The target is a DUF6894 domain-containing protein from Rhizobium.

Target sequence: MAKYYFHIRMQEGFDPDYDGVDLRSDSGVAEAVSIARRMISELVANDEPIDGLAFEITDDTGALVAELPFQLCASLQ

Starting binder sequence: DDKLRFFKEFKLAVRVIVKLHPDDPEKAIEKVLNILKEKLGEEVKEKAYKKFLEYIKENGLSPKEGLEDFRSIMIEFVKEYLEQ

Co-folded model of the target and the binder:
Amino acid sequence: MAKYYFHIRMQEGFDPDYDGVDLRSDSGVAEAVSIARRMISELVANDEPIDGLAFEITDDTGALVAELPFQLCASLQ
Amino acid sequence: DDKLRFFKEFKLAVRVIVKLHPDDPEKAIEKVLNILKEKLGEEVKEKAYKKFLEYIKENGLSPKEGLEDFRSIMIEFVKEYLEQ
């Protein structure tokens, strides 16, 4: 298991994830991206404002392992 | 493991929804409870909401004042529910 952090970049701020999510060490980045994409799809389905939002996913060393702009991910649906 | 996957997704959902509605806490609460209703059923949603209402009553809080704690309460509620 490895811990991944789902930070949120917003137009007017940044919301750090202090808790993280435990994911499989061998597939954790792919799993984290899948979770984030699912959440973005849910927000779009519920007409949430997504402009200027992005997930910045880091591992437990603080290294950025994925960046998911909400608008871009929604348009690829 | 569908329950563990749901818990991870739910944690993220609550955090994002609460952040998106800083000036409308009742809307944030409603949206989170709707996720519980859709995924776990009406009875689970009602128990979760009751737990939040008891918390704000015990602490003399409005829903707006309790919104940050709502995040923690819902996360812990679902964690405990799934561990049974």

Every structure and binding outcome described here is a computational prediction, not a measurement.

## Variant 1

In the binder's first helix, L12 rests on target F6, M39 and F55, and A13 on M39. Binder R15 and K19 form salt bridges with target D15, and R15 also pairs with D17. Does L12->F/A13->G/R15->Y/K19->R improve or worsen binding?

Prediction: It worsens it greatly, and the starting design remains the parent sequence. No reliable complex emerges. Losing the arginine's charge or loosening the helix with glycine could be responsible.

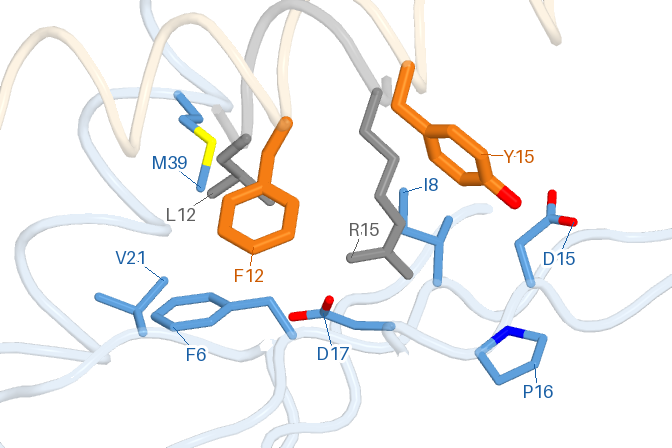
R15->Y and L12->F near target F6, D15, D17 and M39, with old side chains gray, new ones orange and target residues blue. The close-ups each come from a single predicted structure, whose polar contacts are dashed; a bond that most other predictions lack is treated as absent in the text.

## Variant 2

Binder K8, in helix 1, lies against target V21, L23 and I35 and pairs with E31. Binder K31, in helix 2, bonds to the target's N46 backbone and pairs with E48. Is K8->N/K31->Y worth pursuing?

Prediction: Yes, it binds far better and becomes the parent sequence. N8 keeps the contact with target V21, while Y31 hydrogen-bonds to N46 and lies against N46 and E48. A ring with a hydroxyl may suit this polar edge better than flexible lysine, though either mutation could explain the gain.

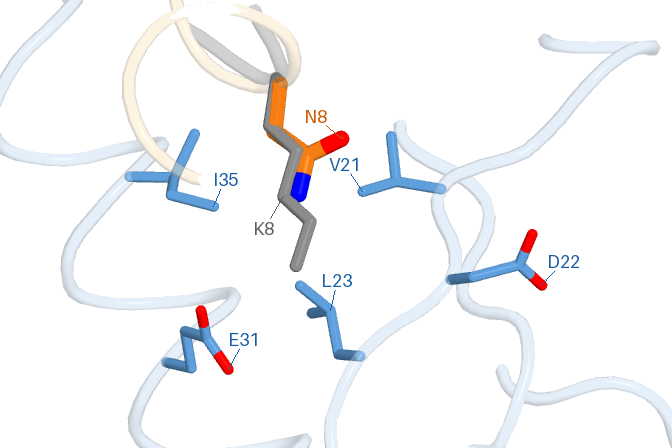
K8->N beside target V21, D22, L23, E31 and I35.

## Variant 3

Binder E9 pairs with target R38, R15 with D15 and D17, L20 touches L43, and Y31 bonds to N46. Would E9->I/R15->P/L20->I/Y31->L be an upgrade?

Prediction: No, a large downgrade. I9 touches target I35, R38 and M39, and I20 shifts to E48 and L53, but L31 loses N46 and P15 only grazes the target. Proline cannot replace arginine's bonds and probably distorts the helix.

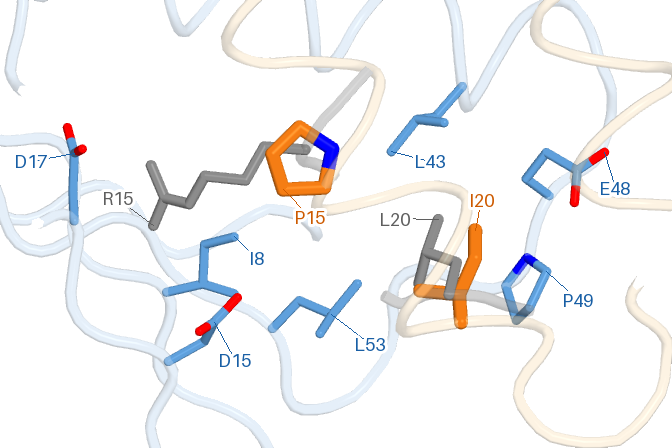
R15->P and L20->I near target D15, D17, L43, E48 and L53.

## Variant 4

Binder N8 touches target V21, and A13 touches M39. Can you tell whether N8->S/A13->Q helps or hurts binding?

Prediction: It hurts. Both contacts survive and Q13 adds a hydrogen bond to target E42, while binder R5 and K11 lose theirs to S34 and G20. Larger side chains at 13 may shift the helix, but the contacts give no clear explanation.

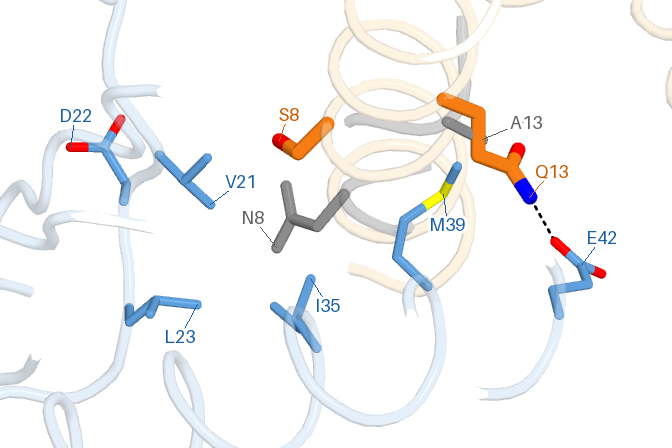
N8->S and A13->Q near target V21, M39 and E42.

## Variant 5

Binder R5 bonds to target S34, E9 pairs with R38, and L12 nestles among F6, I35, M39 and F55. Binder H21, in a loop, bonds to target E48. Is R5->T/E9->Q/L12->Q/H21->N worth pursuing?

Prediction: No, it binds far worse, with no dependable placement on the target. Glutamine at 12 is a likely culprit, because burying an amide among nonpolar residues is costly.

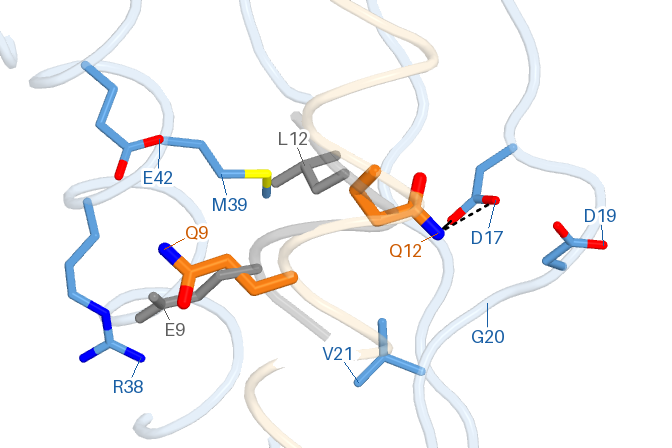
L12->Q and E9->Q with target D19, V21, R38 and M39.

## Variant 6

Binder E9 and K19 pair with target R38 and D15 respectively, L20 touches L43, and Y31 bonds to N46. Suppose someone swaps in E9->Q/K19->Y/L20->Y/Y31->Q. Is that an upgrade?

Prediction: No, a severe downgrade, leaving the binding geometry uncertain. Adjacent tyrosines may crowd the end of helix 1, and the charges at 9 and 19 disappear too.

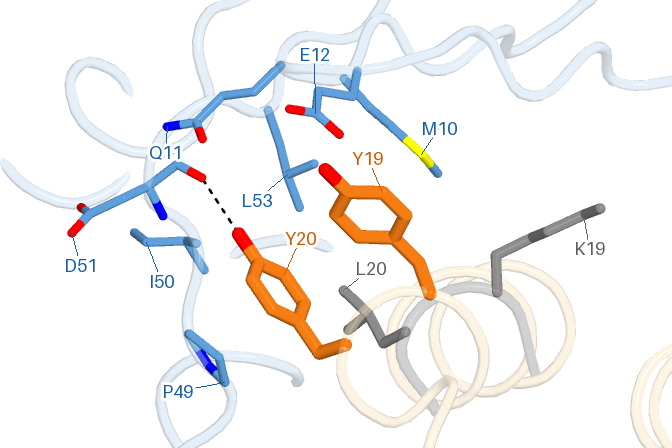
L20->Y and K19->Y with target M10, P49 and L53.

## Variant 7

Binder R15 bonds to the target backbone at F6 and D15, V16 touches M39, L43 and F55, L20 touches L43, and Y31 meets N46 and E48. Does R15->K/V16->I/L20->F/Y31->V improve or worsen binding?

Prediction: It worsens it sharply, and no convincing complex forms. Lysine keeps the charge but lacks arginine's broad hydrogen-bonding head, and extra bulk at 16 and 20 may fit poorly.

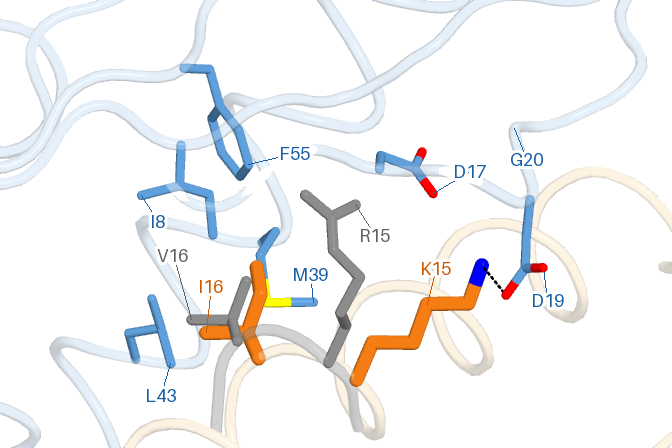
R15->K and V16->I with target I8, D17, M39 and F55.

## Variant 8

Binder L12 sits among target F6, I35, M39 and F55, K19 pairs with D15, and L20 touches L43. Binder K27, in helix 2, grazes target E48. Is L12->V/K19->R/L20->V/K27->E worth pursuing?

Prediction: Yes, it binds better and becomes the parent sequence. V12 keeps leucine's partners, R19 adds target M10, and V20 adds P49. Binder K11 gains a salt bridge with target D19. Smaller side chains may let the helix settle more snugly, apparently outweighing any repulsion between binder E27 and target E48, but no mutation is tested alone.

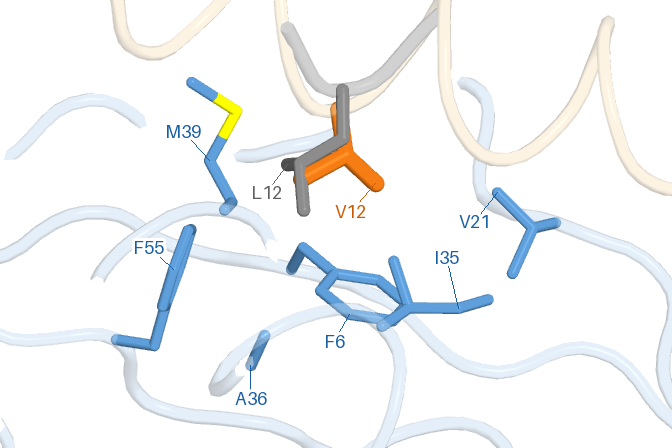
L12->V among target F6, I35, M39 and F55.

## Variant 9

Binder V12 occupies the target's nonpolar patch around F6 and M39. Binder R15 bonds to the backbone of target F6, D15 and P16 and pairs with D15. Would V12->M/R15->H be an upgrade?

Prediction: No, a major downgrade. M12 keeps valine's partners, but H15 retains only the F6 hydrogen bond and forms no salt bridge. Histidine is shorter and mostly uncharged, which probably matters beside this acidic loop.

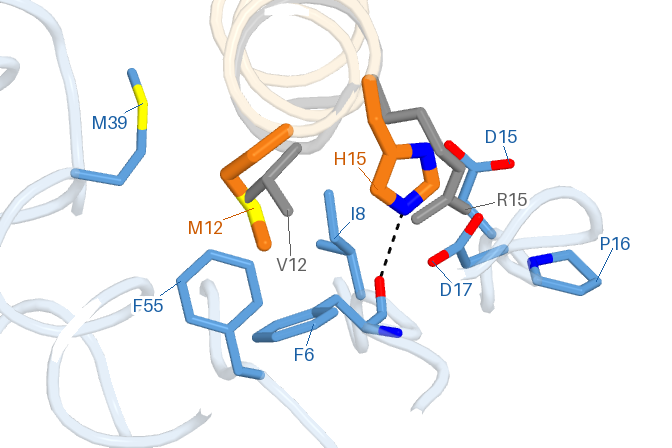
R15->H and V12->M near target F6, D15, P16 and M39.

## Variant 10

Binder R15 and R71, the latter in helix 4, both pair with target D15. Does R15->N/R71->Y strengthen or weaken binding?

Prediction: It weakens it greatly. N15 only brushes target I8, D15 and D17, and Y71 makes no lasting contact. The acidic loop likely misses the positive charges, and asparagine seems too short to bond with its backbone.

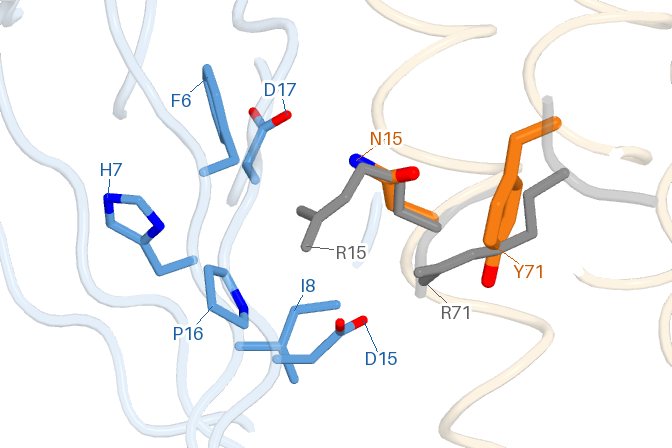
R15->N and R71->Y near target I8, D15 and D17.

## Variant 11

Binder R15 grips the target's acidic loop, while Y31 bonds to N46 and leans on E48. Is R15->Q/Y31->K worth pursuing?

Prediction: No, it binds much worse. Q15 keeps backbone bonds to target F6 and D15 but loses the P16 bond and the salt bridge. K31 pairs with target E48 but gives up N46. Neutral hydrogen bonds may not suffice at 15, though losing the tyrosine could contribute.

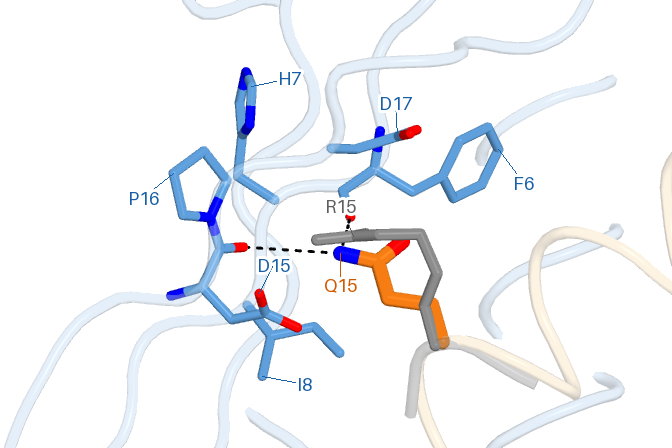
R15->Q beside target F6, D15, P16 and D17.

## Variant 12

Binder A13 touches target M39, and I75, in helix 4, grazes D19. Suppose A13->L/I75->V goes in. Is that an upgrade?

Prediction: No, a downgrade. L13 gains no new partner, V75 has no stable target contact, and binder R15 loses touch with target I8. As with glutamine, added bulk at 13 may nudge the helix, although I75->V could also matter.

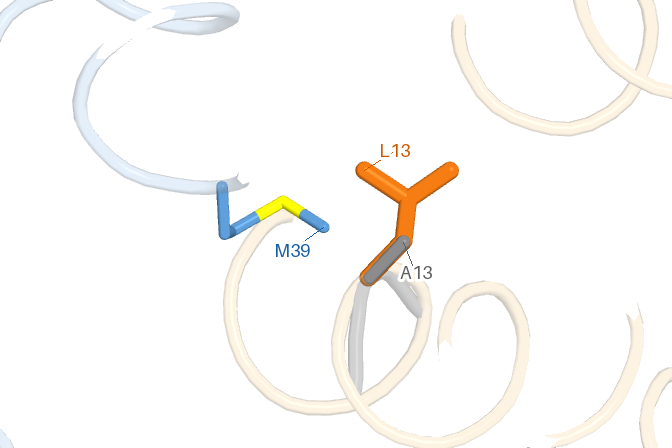
A13->L beside target M39.

## Variant 13

Binder L4 grazes target M1 and D22, V20 touches L43 and P49, Y31 bonds to N46, and loop residue L61 has no lasting target contact. Does L4->Q/V20->L/Y31->K/L61->K improve or worsen binding?

Prediction: It worsens it. Q4 and K61 make little or no contact. L20 trades target P49 for E48, K31 pairs with E48 but loses N46, and binder V16 leaves I8 and F70 for L43. Valine and tyrosine probably fit this edge better. The drop is milder than in variant 11, which also carries K31, pointing to a cost from R15->Q there.

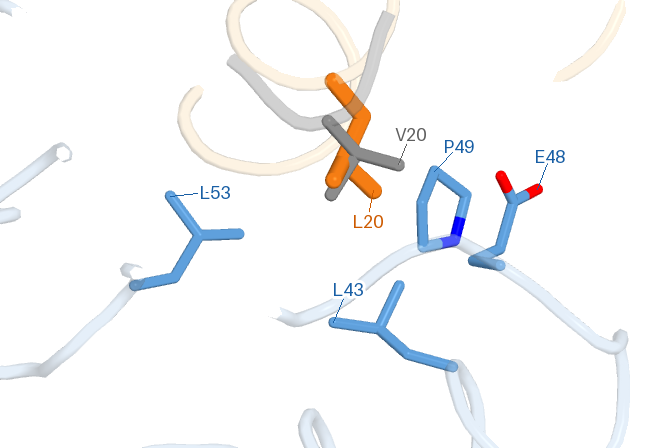
V20->L near target L43, E48, P49 and L53.

## Variant 14

Binder E9 touches target I35 and pairs with R38, while E27 sits near the similarly charged E48. Is E9->Q/E27->D worth pursuing?

Prediction: Not for binding; it is about unchanged, so the parent sequence stays. Q9 bonds to the target's I35 backbone and rests on R38, and D27 makes no regular contact. The salt bridge may be dispensable, or its loss may be offset by the new bond and reduced repulsion.

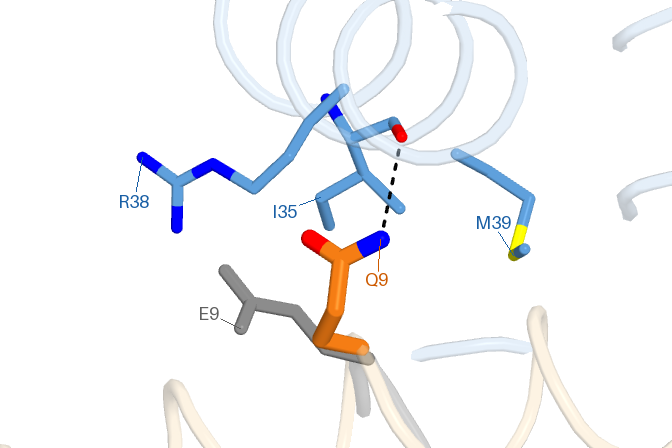
E9->Q beside target I35, R38 and M39.

## Variant 15

Binder E9 pairs with target R38, R15 with D15, V20 touches L43 and P49, and Y31 bonds to N46. Would E9->K/R15->D/V20->I/Y31->K be an upgrade?

Prediction: No, a steep downgrade. I20 and K31 now meet only target E48. Binder K9 faces target R38, and the binder's new D15 faces target D17, so these charge reversals likely replace attraction with repulsion.

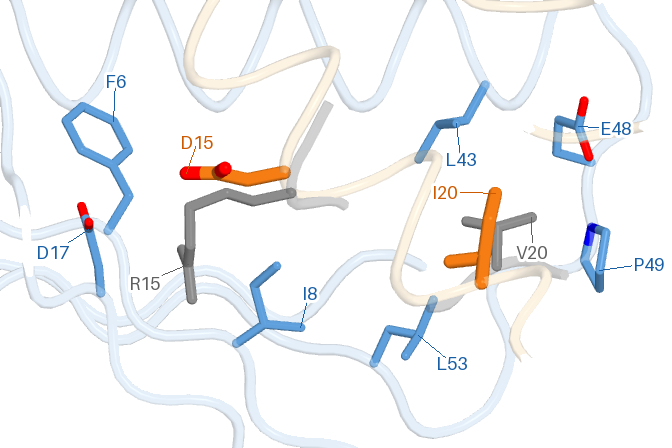
R15->D and V20->I near target D17, L43, E48 and P49.

## Variant 16

Binder N8 contacts target V21 and the D22 backbone, E9 pairs with R38, R19 pairs with D15, and E27 lies near E48. Does N8->T/E9->A/R19->Y/E27->K help or hurt binding?

Prediction: It hurts badly. T8 exchanges the target D22 bond for contact with I35, A9 only skims I35, and K27 finds no partner. Y19 hydrogen-bonds to target D15 without a salt bridge, and binder Y31 loses its bond to N46. The lost polar contacts together plausibly explain the decline.

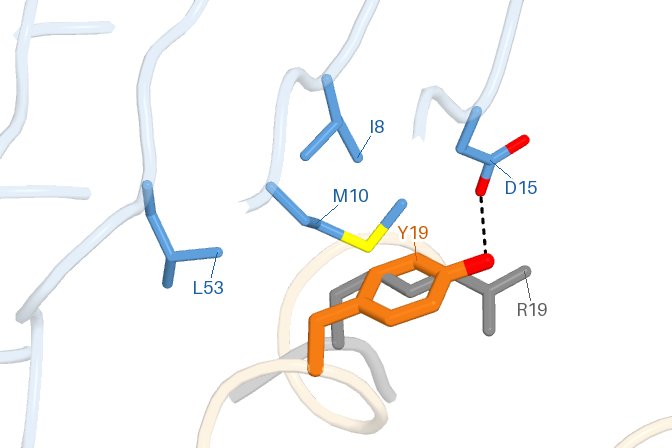
R19->Y near target I8, M10, D15 and L53.

## What the predictions favor

The best design is variant 8, which carries K8->N/L12->V/K19->R/L20->V/K27->E/K31->Y. It has a confidently modelled interface and is predicted to bind far better than the starting design.

Final binder sequence: DDKLRFFNEFKVAVRVIVRVHPDDPEEAIEYVLNILKEKLGEEVKEKAYKKFLEYIKENGLSPKEGLEDFRSIMIEFVKEYLEQ

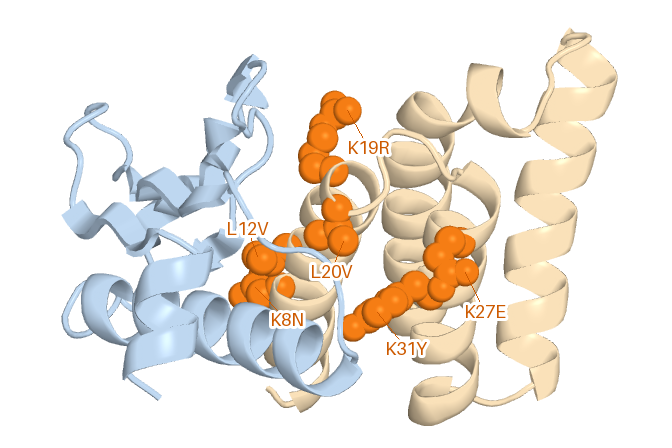
The final complex, with the target pale blue, the binder pale orange and side chains that differ from the start as orange spheres.

Binder helix 1 carries most of the interface. The predictions favor compact nonpolar side chains along it: V12 and V16 against the target patch of F6, I8, I35, M39, F55 and F70, A13 beside M39, and V20 against L43 and P49.

At the target's acidic loop they favor positive charge, above all binder R15, which combines a salt bridge with backbone hydrogen bonds. Every variant replacing it fares far worse, although each carries other mutations. Binder R19 and R71 also pair with target D15, and K11 with D19.

At the edges they favor binder N8 beside target V21 and D22, and Y31 against N46 and E48. Position 9 appears to accept glutamate or glutamine. The changes to avoid, judging from mutations made in combination, are replacing R15, putting a polar group at 12, enlarging 13 or 20, and placing like charges against target R38 or D17.